# Mutants of a minibinder against a PepSY domain-containing protein

The binder covers an exposed strand edge near the C-terminus of its target, a PepSY domain-containing protein from Candidatus Woesearchaeota, together with part of a neighbouring helix. This surface mixes aromatic and aliphatic side chains with several acidic ones. All structures and binding effects described here are computed, and none has been measured.

Target sequence: MIITFCSLIFLTGCAKDITQADAGGIATTYLINQIGIEEPIVVHQVILKQDGWHVQVMIGDDEGTVILDRKGEFVTLEAYTWV

Starting binder, 94 residues: SLVIRNAVRDEDTGDIILMVIRVVELEDGDTYNLVAEIFVNGGPPVRRIDGKITKKKVKRIRKIVEETRAKYEGKSFTKDSIAALADFVAEVAQ

Computed backbone of the complex, before any changes:
């Protein structure tokens, strides 16, 4: 059916560059599902830089930055706490 | 206590490389347990560094981590950066 085909085309088209609004959720989901973070995650800021989306988070008491590329794929995580 | 987490996606393989460094103060206040582990794709640690270290060595680890972060500010952190940091931590833990 044509409607089903158009739905598949729409989903494929949505797989391009992500938006700022998408980045926080993508980063949080990745931290939970792929990195295995069990602590609470709070997104503080999302900034686009030359190397991609910098998602600034708290992981429990740890400050961290997740970098995603413009497609929303994970690049790096840096997080640390000093007590 | 100090907990440091660094992860990177290896562009060649797609592997997710995670390093976790934990430094926990012992009761005497002058010594710390250090455990650093490297994981690939959430599997068992492929490298483990542990030792009992002094407060001075903790400051050295913190300084090198900060210098490594500054060196890569505005650039992508890499698997080679994780490997180099792990090698330095292993040297300090001796």
């Amino acid at each position: 059916m044509i409607i089903t085909f158009c739905s598949l085309i729409f989903l494929t088209g949505c797989a391009k560059d992500i938006t700022q609004a998408d980045a926080g959720g993508i980063a949080t989901t990745y931290l939970i599902n792929q990195i295995g973070i069990e602590e609470p995650i709070v997104v503080h800021q999302v900034i686009l830089k030359q190397d991609g989306w910098h998602v600034q988070v708290m992981i429990g008491d740890d400050e961290g930055t997740v970098i995603l590329d413009r497609k929303g794929e994970f690049v790096t995580l840096e997080a640390y706490t000093w007590v | 206590s100090l907990v440091i987490r660094n992860a990177v996606r290896d562009e060649d393989t797609g592997d997710i490389i995670l390093m976790v460094i934990r430094v926990v103060e012992l009761e005497d206040g002058d010594t710390y347990n250090l455990v650093a582990e490297i994981f690939v794709n959430g599997g068992p640690p492929v490298r483990r560094i542990d030792g009992k270290i002094t407060k001075k060595k903790v400051k050295r680890i913190r300084k090198i981590v900060e210098e490594t972060r500054a060196k890569y500010e505005g650039k992508s952190f890499t698997k080679d950066s994780i490997a180099a940091l792990a090698d330095f931590v292993a040297e300090v833990a001796q």

The binder's first strand pairs with the target's edge through backbone hydrogen bonds to V75, L77, A79, T81 and V83. Each mutant is compared with the parent, the best design up to that point. Mutations always refer to the binder.

## 1. K75Q

Binder K75, in a loop, only grazes target D51. Swapping in K75Q is predicted to leave an about equally good binder, and the parent is kept. Glutamine grazes D51 too, so the charge here seems to matter little.

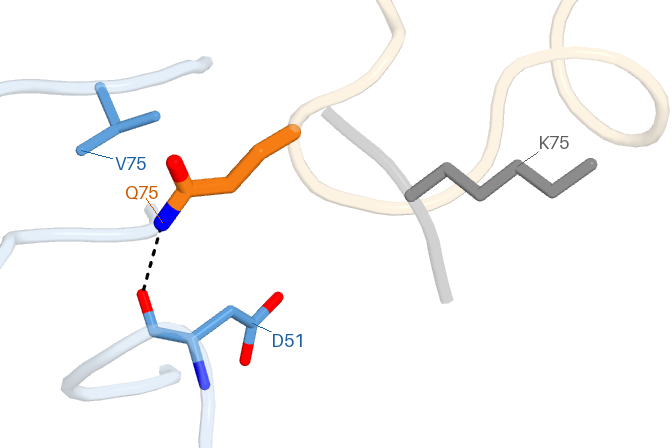
K75Q near target D51 and V75, with the old binder laid onto the new pose, the old side chain in gray, the new one in orange and target residues in blue. Throughout, dashed lines are the polar contacts of just the one model drawn; a bond that most other predictions lack is treated as absent in the text.

## 2. R5W

Binder R5, in the first strand, forms salt bridges with target E39 and D62, lies against I37 and pairs with the A79 backbone. Once R5W is in the sequence, predicted affinity is lower. The mutant cannot be placed reliably, plausibly because a bulky, neutral ring cannot replace either salt bridge.

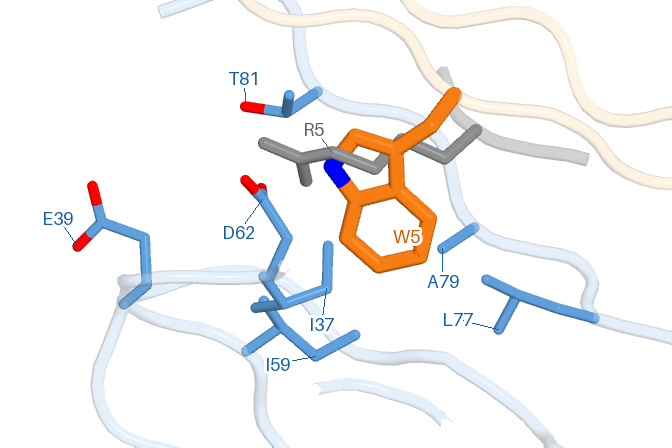
R5W with target I37, E39, D62 and A79.

## 3. R62Y

Binder R62, in the first helix, rests against target W82. The model suggests that R62Y lowers affinity. No dependable pose emerges, so the cause is uncertain, but a flexible cation may suit the tryptophan better than a rigid ring does.

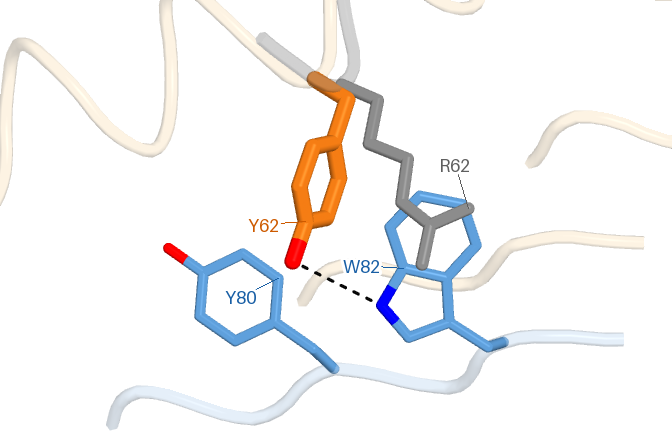
R62Y with target Y80 and W82.

## 4. R5N/K75E

Binder R5 bridges target E39 and D62, while binder K75 brushes target D51. Swapping in R5N/K75E gives a much weaker predicted binder, with no trustworthy pose. Loss of the arginine's charge would fit mutant 2, but a new glutamate near D51 could also contribute.

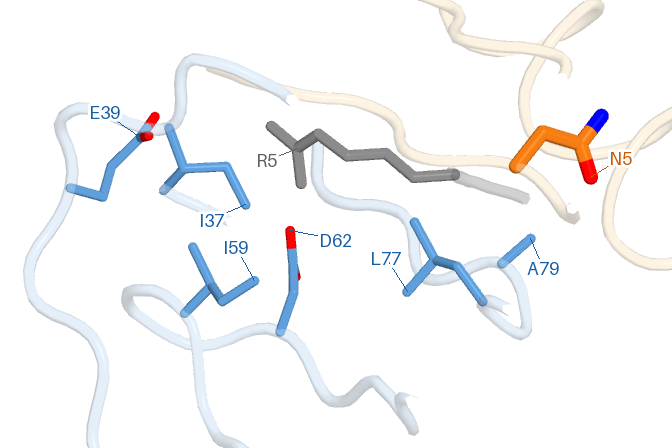
R5N with target I37, E39, D62 and A79.

## 5. R9E

Binder R9, in the first strand, forms a salt bridge with target E73, contacts F74 and pairs with the V75 backbone. With R9E in place, computed affinity is lower. The pose becomes uncertain, probably because the charge reversal sets one acid beside another.

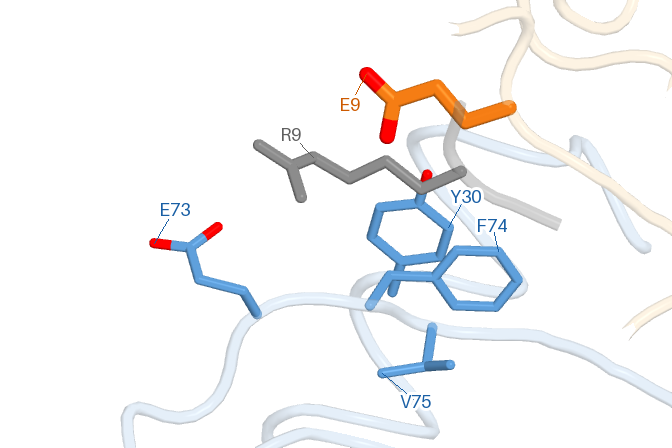
R9E with target E73, F74 and V75.

## 6. I4W

Binder I4, in the first strand, sits against target Y80. The model suggests that I4W leaves affinity about where it was, and it is not kept. Tryptophan contacts Y80 and E78, hydrogen bonding to the latter, and binder residues 1 to 3 gain contacts. Binder V8 and R9, however, lose their hold on target F74, V75 and T76, so gains at one end of the strand may offset losses at the other.

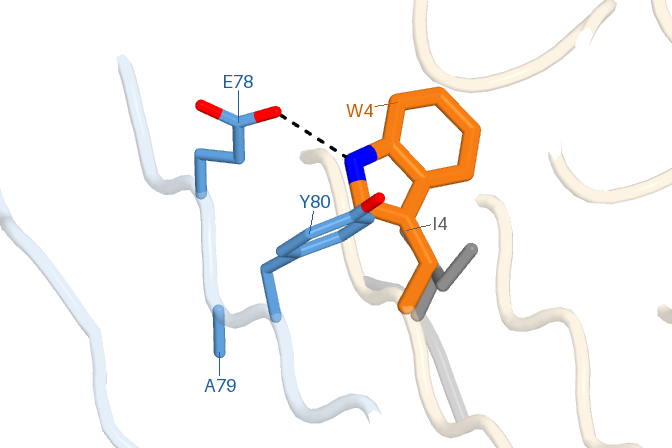
I4W with target E78, A79 and Y80.

## 7. N6L/A7W

In the binder's first strand, N6 skims target L77 and E78, while A7 fits against F74 and L77 and pairs with the L77 backbone. Swapping in N6L/A7W is expected to weaken binding. No reliable pose is found. Tryptophan may be too large for the alanine's space, although this mutant alone cannot separate the two mutations.

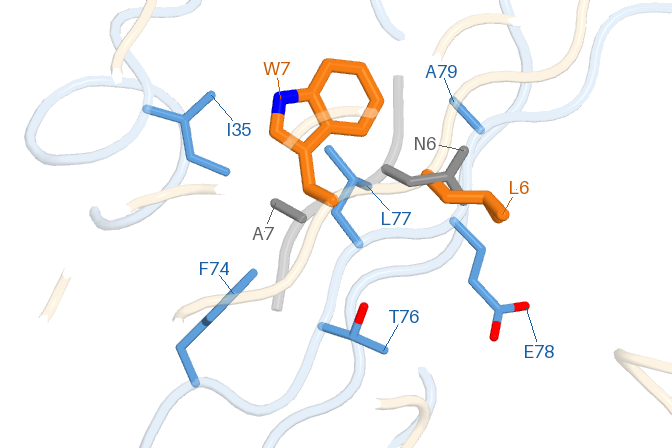
N6L/A7W with target F74, L77 and E78.

## 8. N6L

Binder N6, with its faint contacts to target L77 and E78, now changes alone. Once N6L is in the sequence, predicted affinity is much higher, and this mutant becomes the parent. Leucine packs against E78, presumably along its methylene groups. Binder I16 also gains target Q34 and F74, and binder G42 forms a backbone hydrogen bond with Q34, suggesting a closer fit overall. The result implicates A7W in mutant 7.

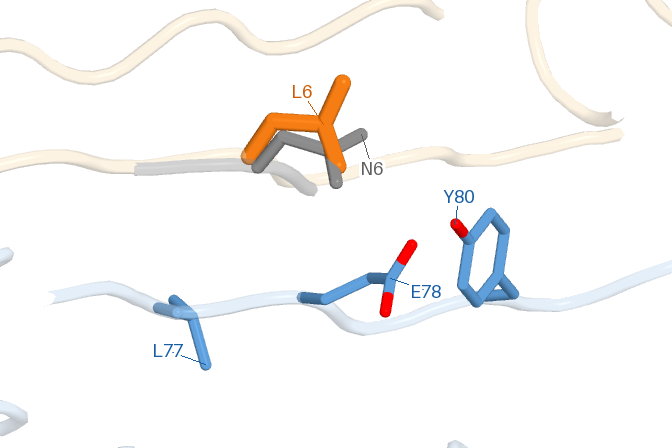
N6L with target L77, E78 and Y80.

## 9. S76A

Binder S76, in a loop, lightly touches target V75 and T76. The model suggests that S76A reduces affinity. Alanine makes similarly faint contacts, now including target D51, while binder I16 and G42 lose target Q34. The local contacts do not explain this distant change.

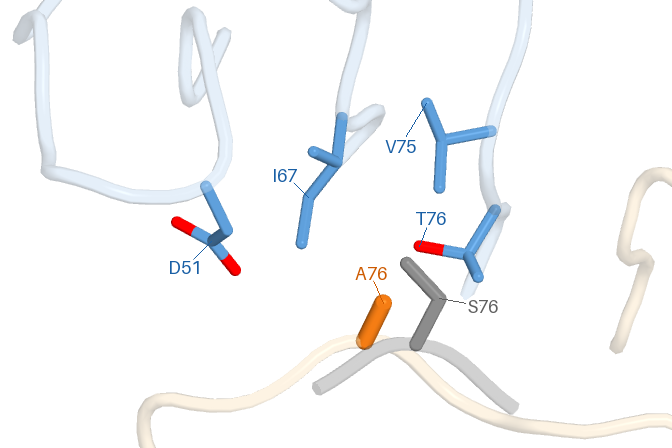
S76A with target D51, V75 and T76.

## 10. L6N/F39K

Binder L6 lies against target E78, and binder F39, in the third strand, has no persistent target contact. Swapping in L6N/F39K leaves predicted binding about the same, and the parent stays. Asparagine again only skims L77 and E78, and lysine makes no lasting contact. This is surprising after mutant 8: either F39K compensates indirectly, or leucine's advantage is less secure than it appeared.

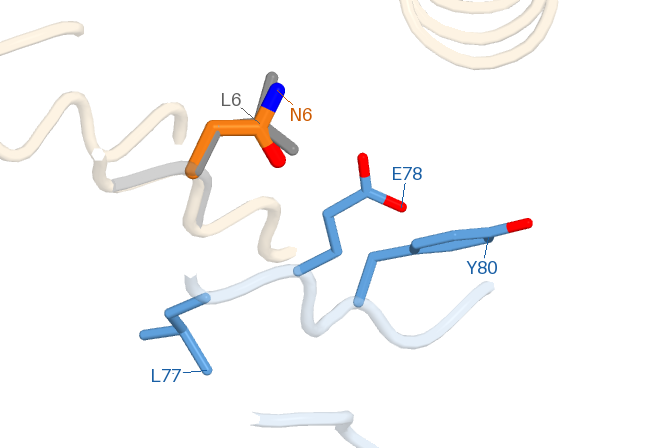
L6N with target L77, E78 and Y80.

## 11. R9I/S76I

Binder R9 engages target E73, F74 and V75, and binder S76 grazes target V75 and T76. With R9I/S76I in the sequence, computed affinity is lower. Binder I9 retains only the F74 contact, I76 packs against target V75, and binder R69 loses its packing with target E78. Both positions have already proved sensitive, so either mutation could be responsible.

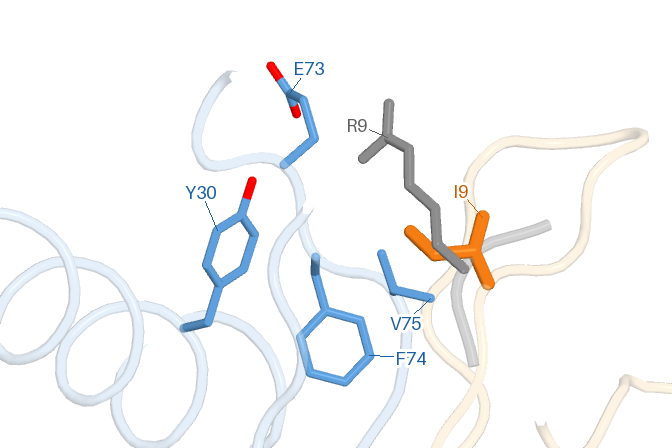
R9I with target E73, F74 and V75.

## 12. L6V/F77L

Binder L6 contacts target E78, and the binder's loop residue F77 covers target T76 and E78. The model suggests that L6V/F77L lowers affinity sharply. Valine merely brushes target L77, and the new leucine keeps only E78. Binder R69 stops packing against E78, and binder I16 and G42 lose target Q34. The two smaller side chains probably leave this patch underfilled, though their shares are unknown.

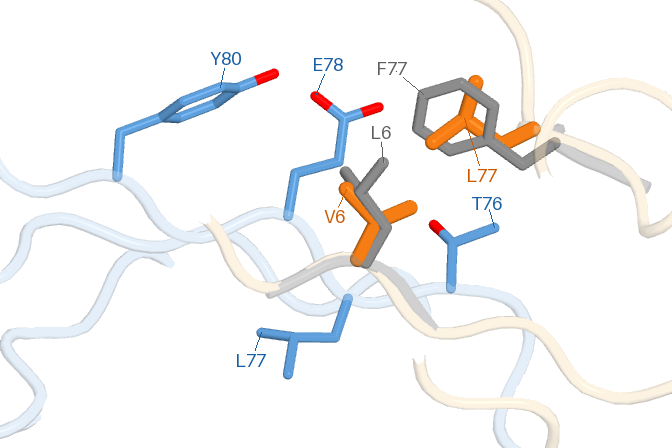
L6V/F77L with target T76, L77 and E78.

## 13. M19L/F77Y

Binder M19, in the second strand, makes no stable target contact, while binder F77 lies over target T76 and E78. Swapping in M19L/F77Y yields a stronger predicted binder, which becomes the parent. Tyrosine no longer packs against T76, but stays on E78 and adds a hydrogen bond to it. That bond is a plausible cause, although L19, still without steady target contact, could help through the fold.

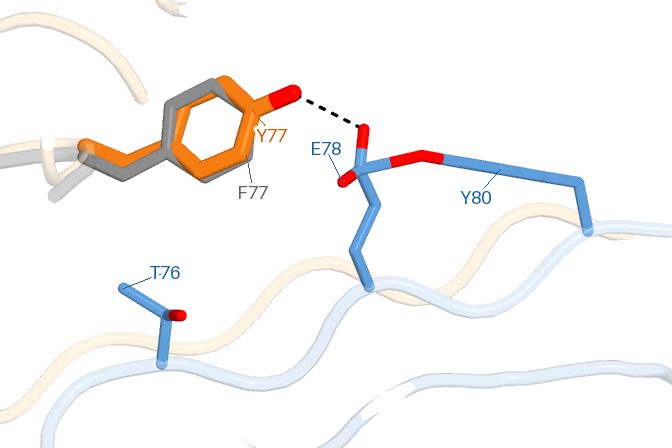
F77Y with target T76, E78 and Y80.

## 14. N41Q

Binder N41, in a loop, just reaches target Q34. Once N41Q is in the sequence, predicted affinity is essentially unchanged, and the parent is retained. The longer amide hydrogen bonds to Q34, but binder R9 loses its F74 packing and V75 backbone bond on the target, perhaps cancelling the gain.

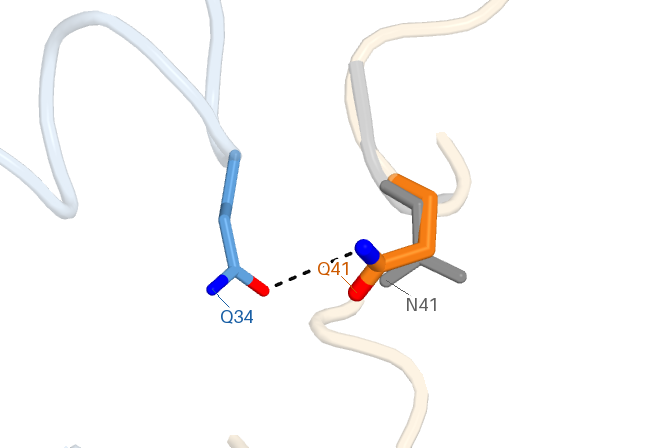
N41Q with target Q34.

## 15. I4L

In this parent, binder I4 touches target Y80 and W82. The model suggests that I4L raises affinity greatly, and this mutant becomes the parent. Leucine itself contacts only Y80, but binder L2 gains Y80, R5 gains target I59, and R22 forms a salt bridge with target E39. Binder V65 and E66 leave W82, and R69 loses its hydrogen bond to Y80. Moving the side-chain branch away from the backbone may let the strand settle better, which the larger tryptophan did not achieve overall.

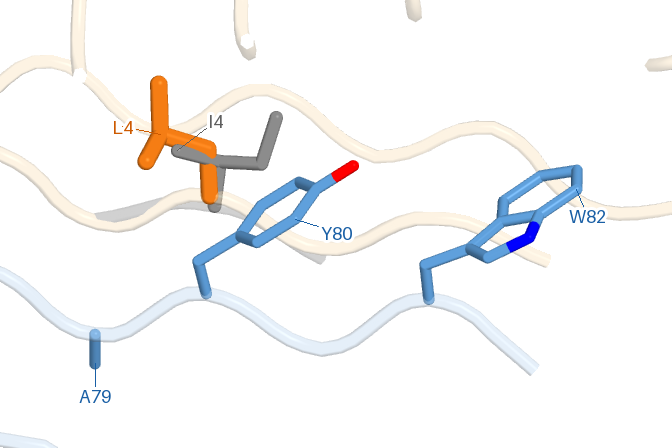
I4L with target A79, Y80 and W82.

## 16. S1G/L2S

Binder S1 pairs with the backbone of target V83, and binder L2 contacts target Y80 and W82. Swapping in S1G/L2S is predicted to leave binding about as strong, and the parent stands. Glycine gives up the pairing, but S2 hydrogen bonds to the V83 backbone and still touches W82, which binder V23 now also reaches. This end of the strand seems able to trade contacts.

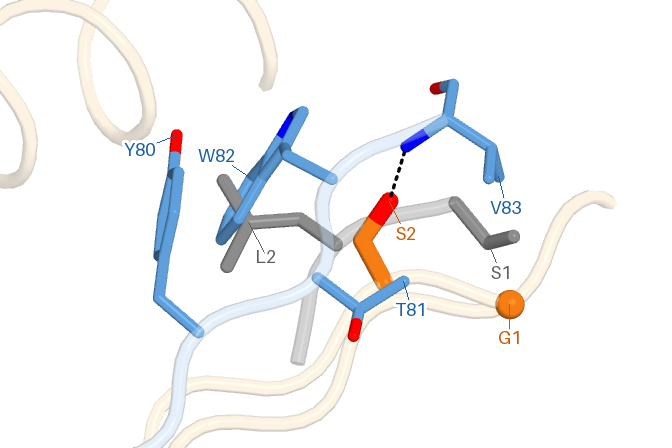
S1G/L2S with target Y80, W82 and V83.

## 17. R69Y

Binder R69, in the first helix, lies across target E78 and Y80 and forms a salt bridge with E78. With R69Y in place, computed affinity is much lower. Tyrosine touches both residues but cannot form the salt bridge, and binder E66 loses its hydrogen bond and packing with Y80. Covering this patch is apparently not enough without those polar interactions.

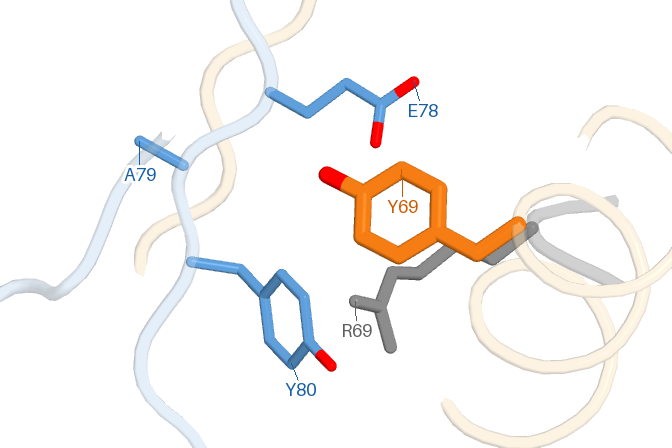
R69Y with target E78, A79 and Y80.

## 18. N41D/R62E

Binder N41 grazes target Q34, and binder R62 leans on target W82. The model suggests that N41D/R62E leaves affinity lower than before. Aspartate still grazes Q34, glutamate contacts and hydrogen bonds to W82, and binder A7 gains a hydrogen bond to target T76. These contacts do not explain the decline. Added negative charge may be unfavorable near an acidic target, but neither mutation is tested alone.

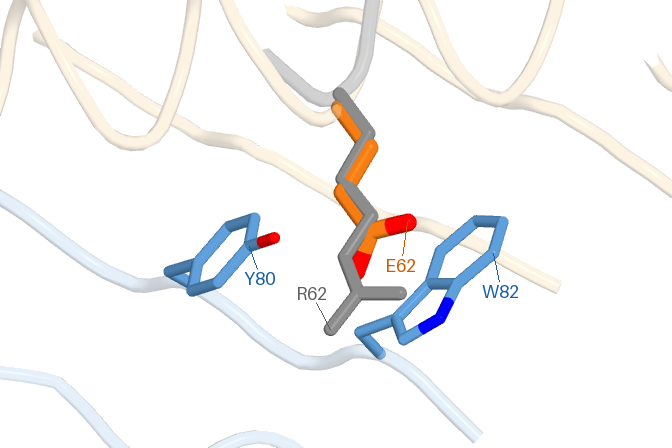
R62E with target Y80 and W82.

## 19. S1T/I16V

Binder S1 pairs with target V83, while binder I16, in the second strand, nestles among target Y30, Q34, I35 and F74. Swapping in S1T/I16V gives a much weaker predicted binder. Threonine keeps the backbone bond, whereas valine, one carbon shorter than isoleucine, loses Q34 and F74. I16V is the likelier cause, though it is not isolated.

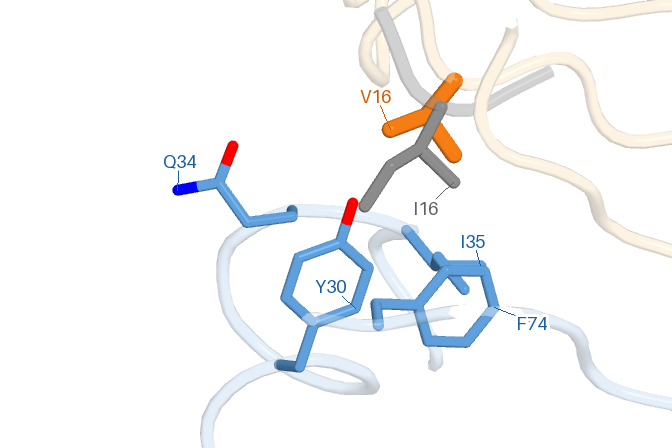
I16V with target Y30, Q34, I35 and F74.

## The resulting design and the target's preferences

The best design is mutant 15, which carries I4L/N6L/M19L/F77Y. It has a confidently modelled interface and is predicted to bind much more strongly than the starting design.

Final sequence: SLVLRLAVRDEDTGDIILLVIRVVELEDGDTYNLVAEIFVNGGPPVRRIDGKITKKKVKRIRKIVEETRAKYEGKSYTKDSIAALADFVAEVAQ

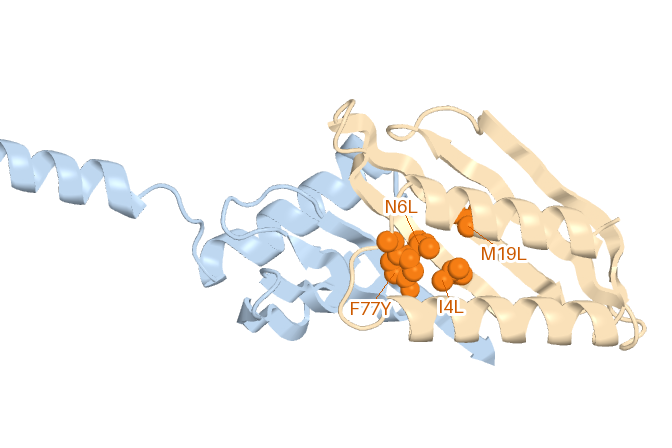
The final complex, with the target in pale blue, the binder in pale orange and side chains that differ from the start as orange spheres.

The predictions favor a binder strand paired with the target's edge from L77 to V83. Along that strand they favor leucine at position 4 against target Y80, arginine at 5 between target E39 and D62, and a small residue at 7 against target F74 and L77. Arginine also fares best at 9, although its salt bridge with target E73 is absent from the final model.

Target E78 appears to want both nonpolar cover and polar partners: a salt bridge from binder R69, a hydrogen bond from Y77 and, less certainly, packing from L6. Elsewhere, the predictions favor isoleucine at binder position 16 against the target's helix and F74, arginine at 62 against target W82, and serine at 76. Binder positions 1, 2, 41 and 75 tolerate some changes.

The predictions disfavor replacing the arginines at 5, 9, 62 and 69, adding acids to the binding face, crowding position 7, and shrinking the side chains that cover target E78 or the helix. An added contact is no guarantee of better predicted binding, especially when others loosen along the paired strand.